# A nanobody against the S4 domain of tyrosine–tRNA ligase

How does a protein grip a β-sheet surface that mixes aromatic rings, aliphatic side chains, charges and exposed backbone? Nonpolar groups need partners of matching shape, while polar groups need compensation for any water they lose. That was the problem posed by our target, the S4 RNA-binding domain of tyrosine–tRNA ligase from Lactobacillus acidophilus.

The target sequence: KNIVDFLVDTKIEPSKRQAREDVKNGAIYVNGDREQSVDFEVDPSSAFDGKYVIIRKGKRKYTLVTI

The starting nanobody: QVQLQESGGGLVQAGGSLTLSCAVSGLTSSVDLVGWFRQAPGKEREFVAAIFSNGDFTYYTDSVKGRFTISRDNAKNTVFLQMNSLKPEDTAVYYCAATRITPGSTIELPKDMKYWGQGTQVTVSS

Folding the sequences together gives this model.
């Protein structure tokens, strides 16, 4: 799933516009790695045990998502 | 149904080390994630580190990565936080917390953790 759609569908971001901005600005980390490409795909290869993704938004907002 | 009890807090000088323990009891088969959280005076409770129930996967905030290690003793249902190279900014009440992970769910850390310990104070003096 595309990172922008992923962030909106999980309600980590309120809109696609905000999600694209936050990704481009470097505020989004996927399992500890900053992701700045709006084309990044979240899939089992980017997940712990193929199931768990931890998203950091900004400095202190951590969300665990199951895929 | 799940109870958590932290121990191991105390006063330590900067650069020192402490080990915190979290004893997990009750219906432990319903726990998929155990995490450490901390709350400094005047601040919101924040995520520190987590370990998944199988013990294979751990996660740390950037501020503690390389200094803190979360681990689990499979035989004793006990989760540990080894804290090294402690700094005054690590001063806080440390809580362990646990939750079940429902497939398809989203869990905000700390907000959505279901079971909480009572906390143990860590004070790092300069």
């Amino acid at each position: 799933k595309n990172i922008v759609d992923f962030l909106v569908d999980t309600k980590i971001e309120p809109s696609k516009r905000q999600a694209r901005e936050d990704v481009k600005n470097g505020a989004i980390y996927v399992n500890g790695d900053r992701e700045q490409s709006v084309d990044f795909e979240v899939d089992p290869s980017s997940a712990f045990d193929g199931k768990y993704v931890i998203i950091r938004k900004g400095k202190r907002k951590y969300t665990l998502v199951t895929i | 149904q799940v109870q958590l009890q932290e121990s191991g807090g105390g006063l330590v000088q900067a650069g020192g080390s402490l080990t915190l323990s979290c004893a997990v009891s009750g219906l432990t088969s319903s726990v998929d994630l155990v995490g450490w959280f901390r709350q400094a005076p005047g601040k919101e409770r924040e995520f520190v580190a987590a370990i998944f129930s199988n013990g294979d996967f751990t996660y740390y905030t950037d501020s503690v990565k390389g200094r803190f290690t979360i681990s689990r003793d499979n035989a004793k249902n006990t989760v540990f936080l080894q804290m090294n190279s402690l700094k005054p900014e690590d001063t806080a009440v440390y809580y362990c917390a646990a939750t079940r992970i429902t497939p398809g769910s989203t869990i905000e850390l700390p907000k959505d953790m279901k079971y909480w310990g009572q906390g143990t104070q860590v004070t790092v003096s300069s």

Numbering runs sequentially along each chain, without an antibody scheme. All structures and binding effects here are computed estimates that only experiments could confirm.

At the start, the binder's CDR2 lay over target Phe48 and its neighbours, while CDR3 made backbone hydrogen bonds to the target strand from Tyr62 to Thr66. Framework residues added contact with target Tyr62 and salt bridges to target Arg56 and Arg60. A script chose the swaps, applying each pair to the best design so far, which I will call the template.

## The CDR2 face and the CDR3 loop

Trial 1 made the swaps F57R and Y59G. Binder Phe57 had rested on target Phe48 and Asp49. Binder Tyr59 had covered target Asn31, Gly32, Phe48, Ile54 and Tyr62, hydrogen-bonding to the Gly32 backbone. The pair was expected to hurt binding badly, and the template stayed. No reliable bound arrangement emerged, plausibly because removing both rings took away too much complementary surface.

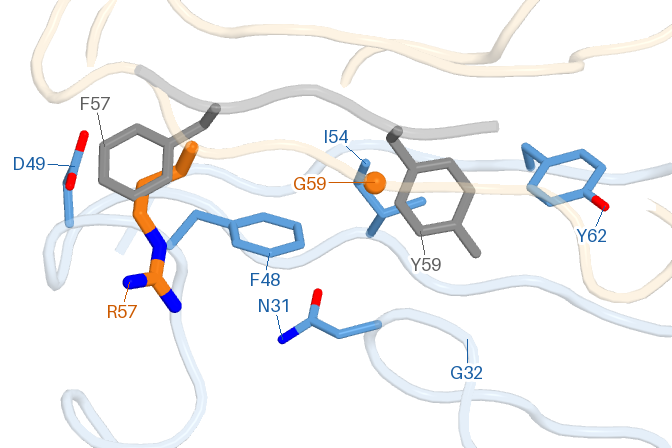
Y59G and F57R near target Asn31, Gly32, Phe48, Asp49, Ile54 and Tyr62, with old side chains gray, new ones orange and target residues blue. Here and below, any dashes link polar atoms that lie close in one sampled model; the description keeps to bonds found in a majority of the models.

Trial 2 combined F57Y, at the same ring over target Phe48 and Asp49, with I101L, where isoleucine had met target Tyr52 and Leu64. This was expected to help, and it became the template. Both residues kept their partners, and binder Tyr57 added a hydrogen bond to the target's Asp49 backbone. Binder Leu33 also reached target Leu64, though some hydrogen bonds elsewhere were lost or rearranged. The added hydroxyl or leucine's different branching could explain the gain.

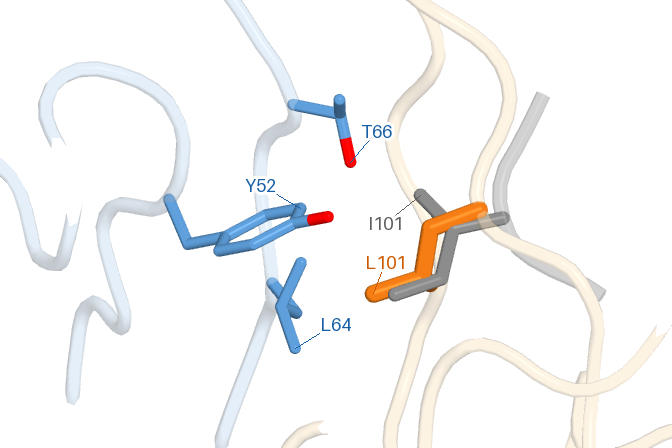
I101L beside target Tyr52, Leu64 and Thr66.

In trial 3 came F52M and G104S. Binder Phe52 had bridged target Phe48, Tyr52 and Leu64, and binder Gly104 had bonded to the target's Thr66 backbone. The swaps were expected to hurt greatly and were dropped. Serine preserved the backbone bond, but methionine retained only target Tyr52. A flexible chain probably could not replace a broad, flat ring.

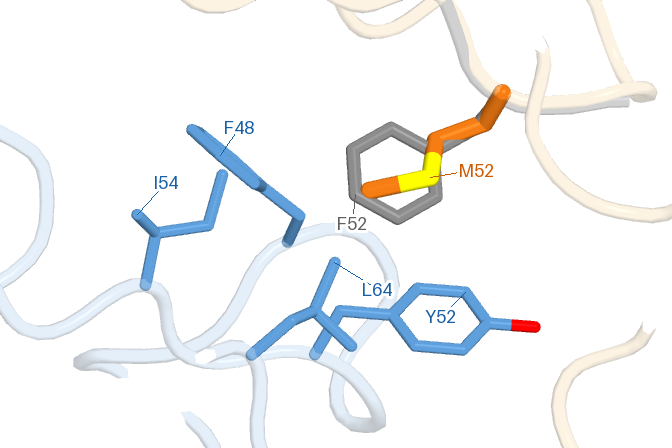
F52M among target Phe48, Tyr52, Ile54 and Leu64.

Trial 4 tried Y59L and L109F. Binder Tyr59 had spanned its patch from target Asn31 to Tyr62, while binder Leu109 had met target Tyr62 through both side chain and backbone. Together they were expected to hurt, so neither was kept. The new phenylalanine added target Leu64, but the new leucine reached only target Ile54, and binder Phe52 lost target Phe48. The loss of CDR2 coverage seemed the likelier cause.

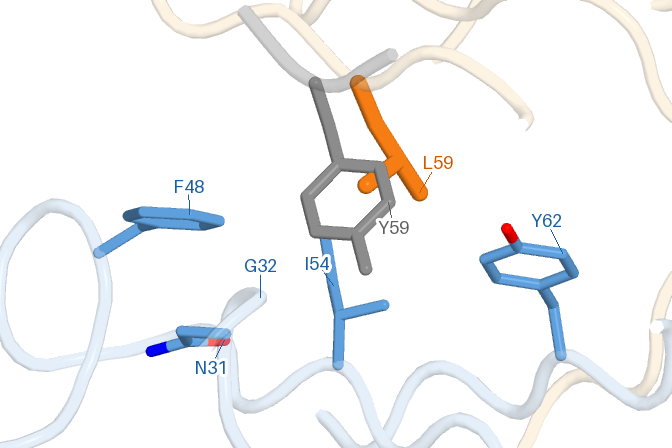
Y59L with target Asn31, Gly32, Phe48, Ile54 and Tyr62.

Trial 5 paired F52H with P103I, replacing the binder's bridge across target Phe48, Tyr52 and Leu64 and a proline that grazed target Thr66 and Ile67. They were expected to hurt severely, leaving the template in place. Isoleucine remained peripheral, histidine held only target Tyr52, and binder Tyr59 slipped off target Asn31 and Gly32. Histidine, though aromatic, was probably too small and polar for this patch.

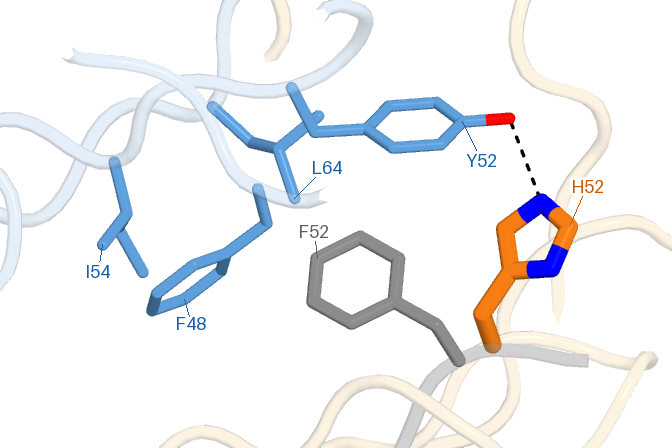
F52H among target Phe48, Tyr52, Ile54 and Leu64.

The swaps in trial 6 were Y57P and S105A. Binder Tyr57 had touched target Phe48 and Asp49, bonding to the latter, and binder Ser105 had paired with the target's Thr66 backbone. This variant was expected to hurt a great deal and was set aside. Alanine maintained the pairing, while proline kept Phe48 but lost Asp49 entirely. Proline's short reach and constrained backbone were plausible culprits.

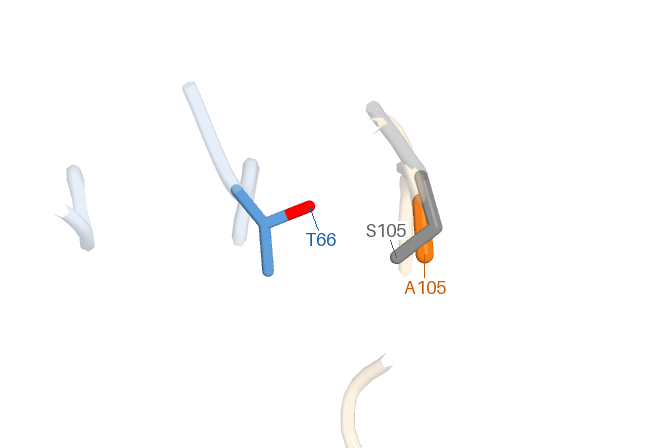
S105A beside target Thr66.

## Around target Asp49, Leu64 and Thr66

Trial 7 introduced N54G and T102Y. Binder Asn54 had only brushed target Asp49, as binder Thr102 had target Thr66. The pair was expected to make little difference, and the template stood. Both replacements stayed at the fringe, where side-chain size may matter less because solvent leaves room.

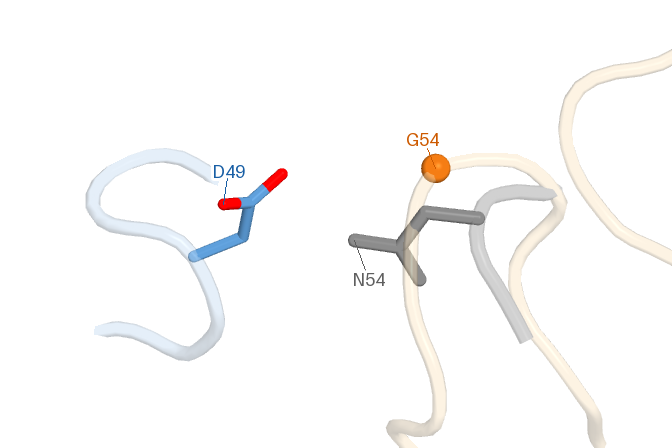
N54G near target Asp49.

Trial 8 brought L101M and T106S. Binder Leu101 had sat against target Tyr52 and Leu64, while binder Thr106 had skimmed target Thr10, Thr63, Leu64 and Val65. These were expected to hurt substantially and were discarded. Yet methionine kept both partners and added target Thr66, and serine settled against target Val65. The contacts did not explain the loss, although methionine's flexibility or serine's missing methyl might have contributed.

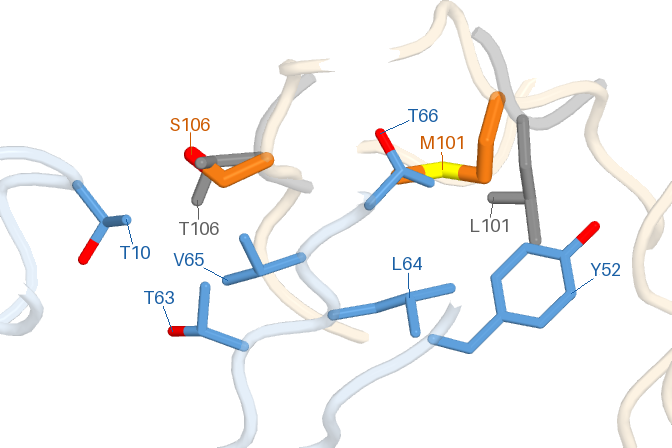
L101M and T106S with target Thr10, Tyr52, Thr63, Leu64, Val65 and Thr66.

In trial 9, N54Y and T102E replaced the binder residues lightly touching target Asp49 and Thr66. They were expected to hurt and went no further. Tyrosine found no stable partner, and glutamate remained marginal. Binder Lys43 came near target Arg60, a possible source of repulsion, but the cause was unclear.

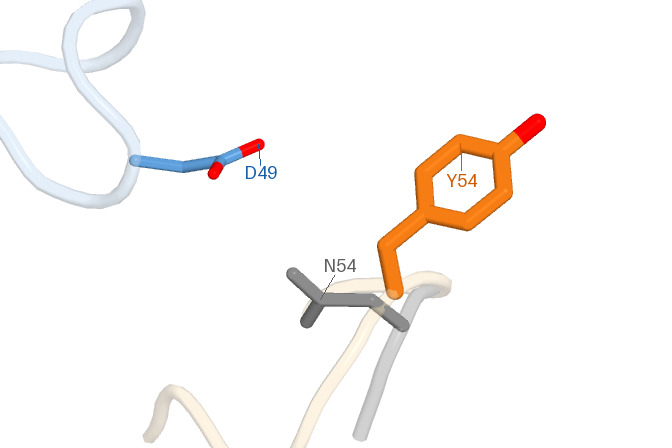
N54Y near target Asp49.

Trial 10 joined L33F to N54Y. In the binder, Leu33 had leaned on target Leu64, and Asn54 had lain at the edge of target Asp49. The combination was expected to hurt heavily, and the template was retained. Phenylalanine now met target Tyr62 instead, and tyrosine met target Phe48. The added bulk may have forced a less favorable fit.

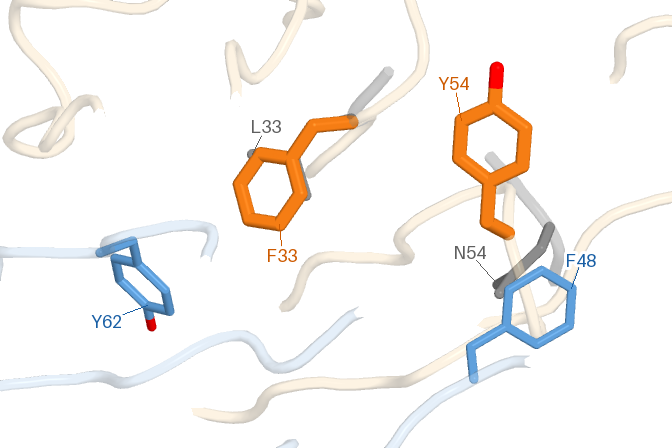
N54Y and L33F with target Phe48 and Tyr62, the old binder overlaid on the new pose.

## The patch at target Phe48 and Tyr52

Trial 11 used F52V and L101V. Both old binder residues had contacted target Tyr52 and Leu64, with Phe52 also reaching target Phe48. Here the swaps were expected to hurt sharply and were not carried forward. Binder Val52 kept only target Tyr52, while binder Val101 traded target Leu64 for Thr66. Both valines were probably too short to cover Leu64.

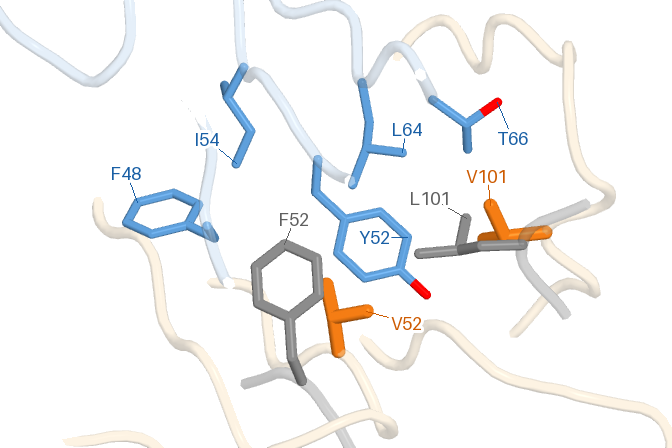
F52V and L101V with target Phe48, Tyr52, Ile54, Leu64 and Thr66.

Next, trial 12 made Y57W and L109M, altering the binder tyrosine bonded to target Asp49 and the leucine resting on target Tyr62. They were expected to hurt, and the template held. Tryptophan still covered target Phe48 and Asp49 but lacked the hydrogen bond. Methionine kept the backbone bond to target Tyr62 but lost the side-chain contact. Either loss could have mattered.

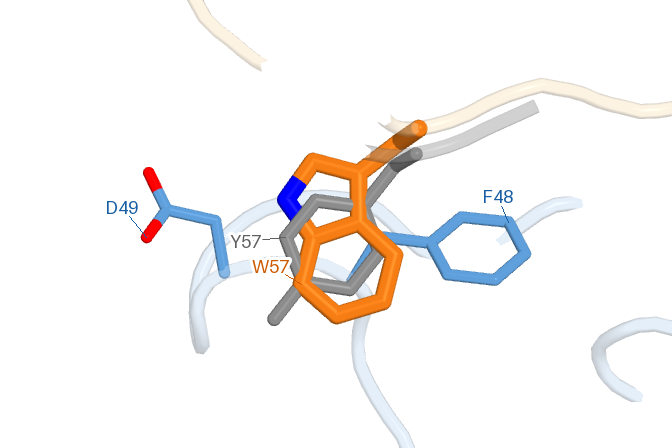
Y57W beside target Phe48 and Asp49.

Trial 13 combined Y57F with L101F. Binder Tyr57 had engaged target Phe48 and Asp49, and binder Leu101 target Tyr52 and Leu64. The pair was expected to hurt by a wide margin and was dropped. Binder Phe57 lost target Asp49, and binder Phe101 extended to target Thr66, while binder Gly104 lost its backbone bond to that threonine. Besides the missing hydroxyl, the larger ring may have disturbed CDR3.

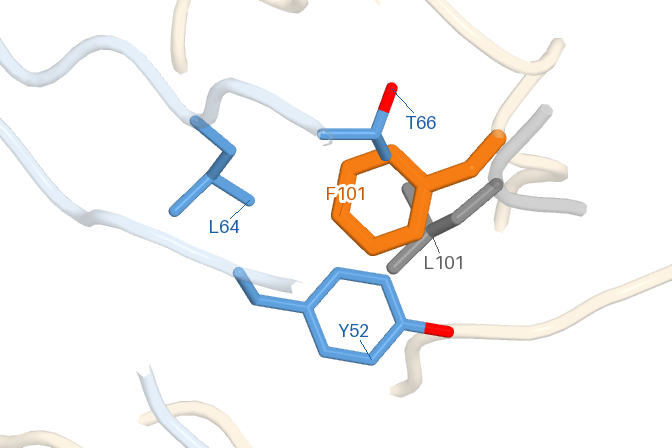
L101F with target Tyr52, Leu64 and Thr66.

## Along the target strand from Tyr62 to Thr66

Trial 14 made N54S and T106V. Binder Asn54 had grazed target Asp49, and binder Thr106 had loosely bordered target Thr10, Thr63, Leu64 and Val65. These swaps were expected to help, and both entered the template. Serine had no lasting contact, but valine nestled against target Thr10 and Val65, and binder Ser105 gained a hydrogen bond to target Thr66. Exchanging threonine's hydroxyl for a methyl probably suited that nonpolar spot, though serine's share was not isolated.

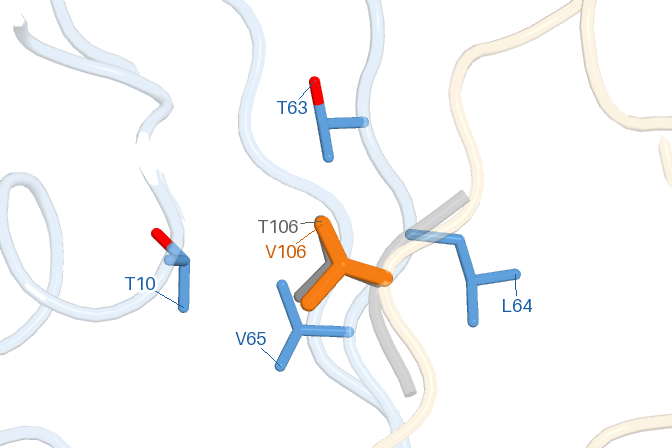
T106V with target Thr10, Thr63, Leu64 and Val65.

Trial 15 tested T102Y and V106I, where the binder's threonine had brushed target Thr66 and its valine had met target Thr10 and Val65. They were expected neither to help nor to hurt appreciably, so the template remained. Tyrosine stayed peripheral and isoleucine kept valine's partners, suggesting room for a slightly larger β-branched residue.

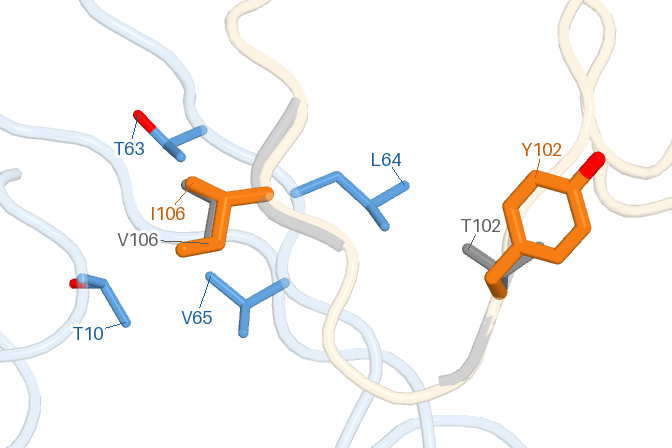
V106I and T102Y, shown with target Thr10, Thr63, Leu64 and Val65.

Trial 16 paired F52V with I107F. In this template, binder Phe52 had touched target Phe48, Tyr52, Ile54 and Leu64, and binder Ile107 had bonded to the target's Leu64 backbone. The swaps were expected to hurt greatly and were abandoned. The new phenylalanine kept that bond and added contact with target Leu64 and Thr66, but valine again held only target Tyr52. Extra contact along the strand apparently could not make up for the missing ring.

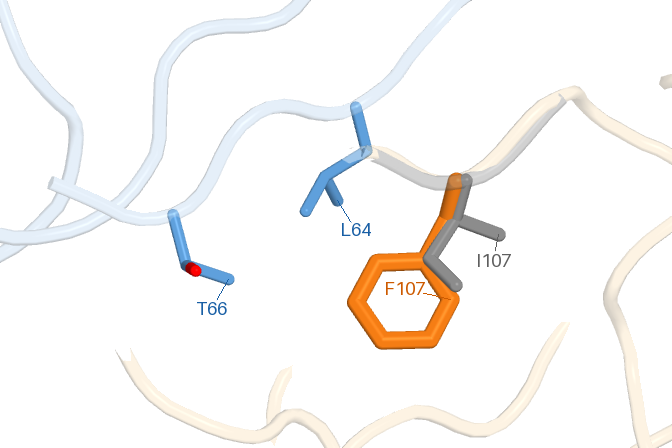
I107F beside target Leu64 and Thr66.

For trial 17, Y59F changed the binder ring spanning target Asn31, Gly32, Phe48, Ile54 and Tyr62, and V106L changed the valine against target Thr10 and Val65. This was expected to hurt, and neither swap was adopted. Both retained their partners, with leucine adding target Thr63. However, binder Ser105 lost a hydrogen bond to target Thr66, and binder Thr61 exchanged close contact with target Tyr62 for a hydrogen bond. These small shifts gave no clear explanation.

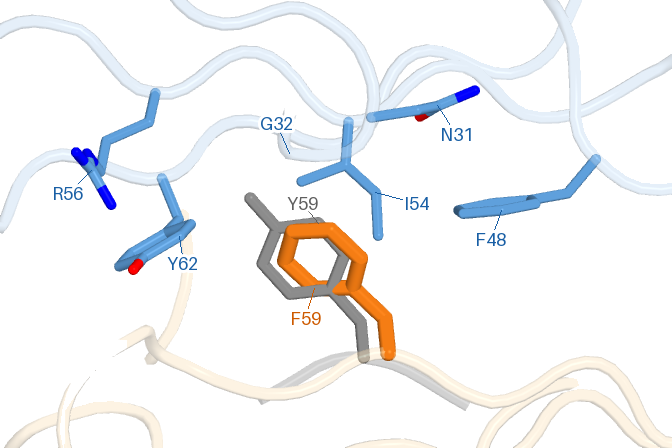
Y59F with target Asn31, Gly32, Phe48, Ile54, Arg56 and Tyr62.

Trial 18 introduced F52I and S105I. Binder Phe52 had covered target Phe48, Tyr52, Ile54 and Leu64, and binder Ser105 had bonded to target Thr66 through backbone and side chain. The pair was expected to hurt and was left out. Binder Ile105 kept the backbone pairing and leaned on Thr66, but had no hydroxyl to offer. Binder Ile52 held target Tyr52 and Leu64 without the others. Retaining Leu64 may explain why this loss was milder than in the other trials at that position.

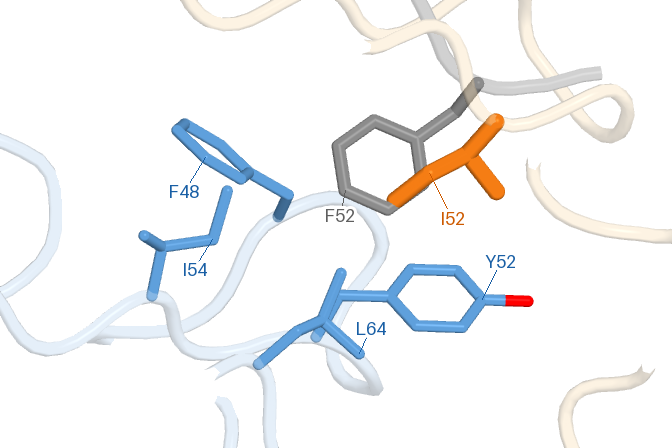
F52I among target Phe48, Tyr52, Ile54 and Leu64.

Trial 19 made G104N and E108A. Binder Gly104 had paired with the target's Thr66 backbone, and binder Glu108 had skirted target Lys61, Tyr62 and Thr63. They were expected to hurt, leaving the template unchanged. Asparagine kept the pairing and added a hydrogen bond, while alanine no longer reached target Lys61. The loop may have preferred glycine's flexibility, or glutamate may have supplied a weak attraction to that lysine.

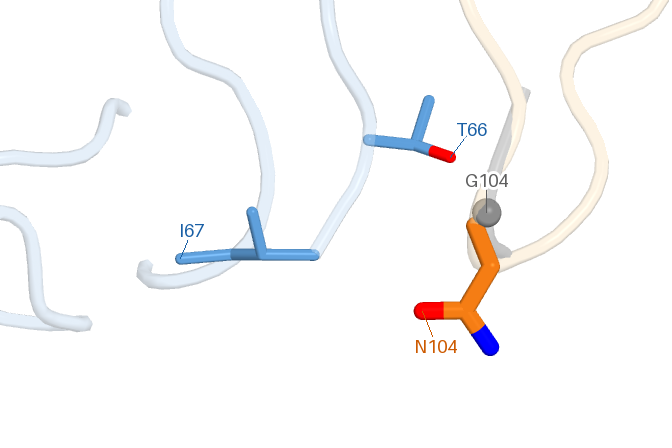
G104N near target Thr66 and Ile67.

## What this target wants

The best design came from trial 14 and carried F57Y, I101L, N54S and T106V. It was predicted to bind far better than the start, with a confidently modelled interface.

Its sequence: QVQLQESGGGLVQAGGSLTLSCAVSGLTSSVDLVGWFRQAPGKEREFVAAIFSSGDYTYYTDSVKGRFTISRDNAKNTVFLQMNSLKPEDTAVYYCAATRLTPGSVIELPKDMKYWGQGTQVTVSS

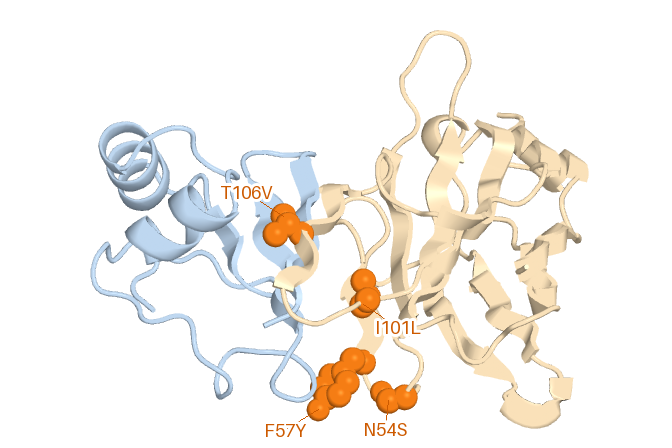
The final complex, with the target pale blue, the binder pale orange and side chains that differ from the start as orange spheres.

Because the swaps came in pairs, these lessons are inferences. The predictions favor an aromatic CDR2, with binder Phe52 across target Phe48, Tyr52, Ile54 and Leu64, and binder Tyr59 spanning target Asn31 to Tyr62. They also favor binder Tyr57 over target Phe48 and Asp49, although its hydrogen bond was absent from the final model.

Next to these rings, they favor medium-sized aliphatic side chains on the binder: Leu33 and Leu101 around target Leu64, Leu109 on target Tyr62, and valine or isoleucine at 106 against target Thr10 and Val65. Binder Gly104, Ser105, Ile107 and Leu109 supply backbone bonds along the target strand. In the framework, Phe47 and Thr61 support target Tyr62, and Asp62 pairs with target Arg56.

Binder positions 54 and 102 appear more tolerant, with glycine or serine accepted at the former and threonine or tyrosine at the latter. The predictions argue against replacing the CDR2 rings, changing the size or flexibility of Leu101, or adding bulk at binder positions 33 and 54 simply to gain contact.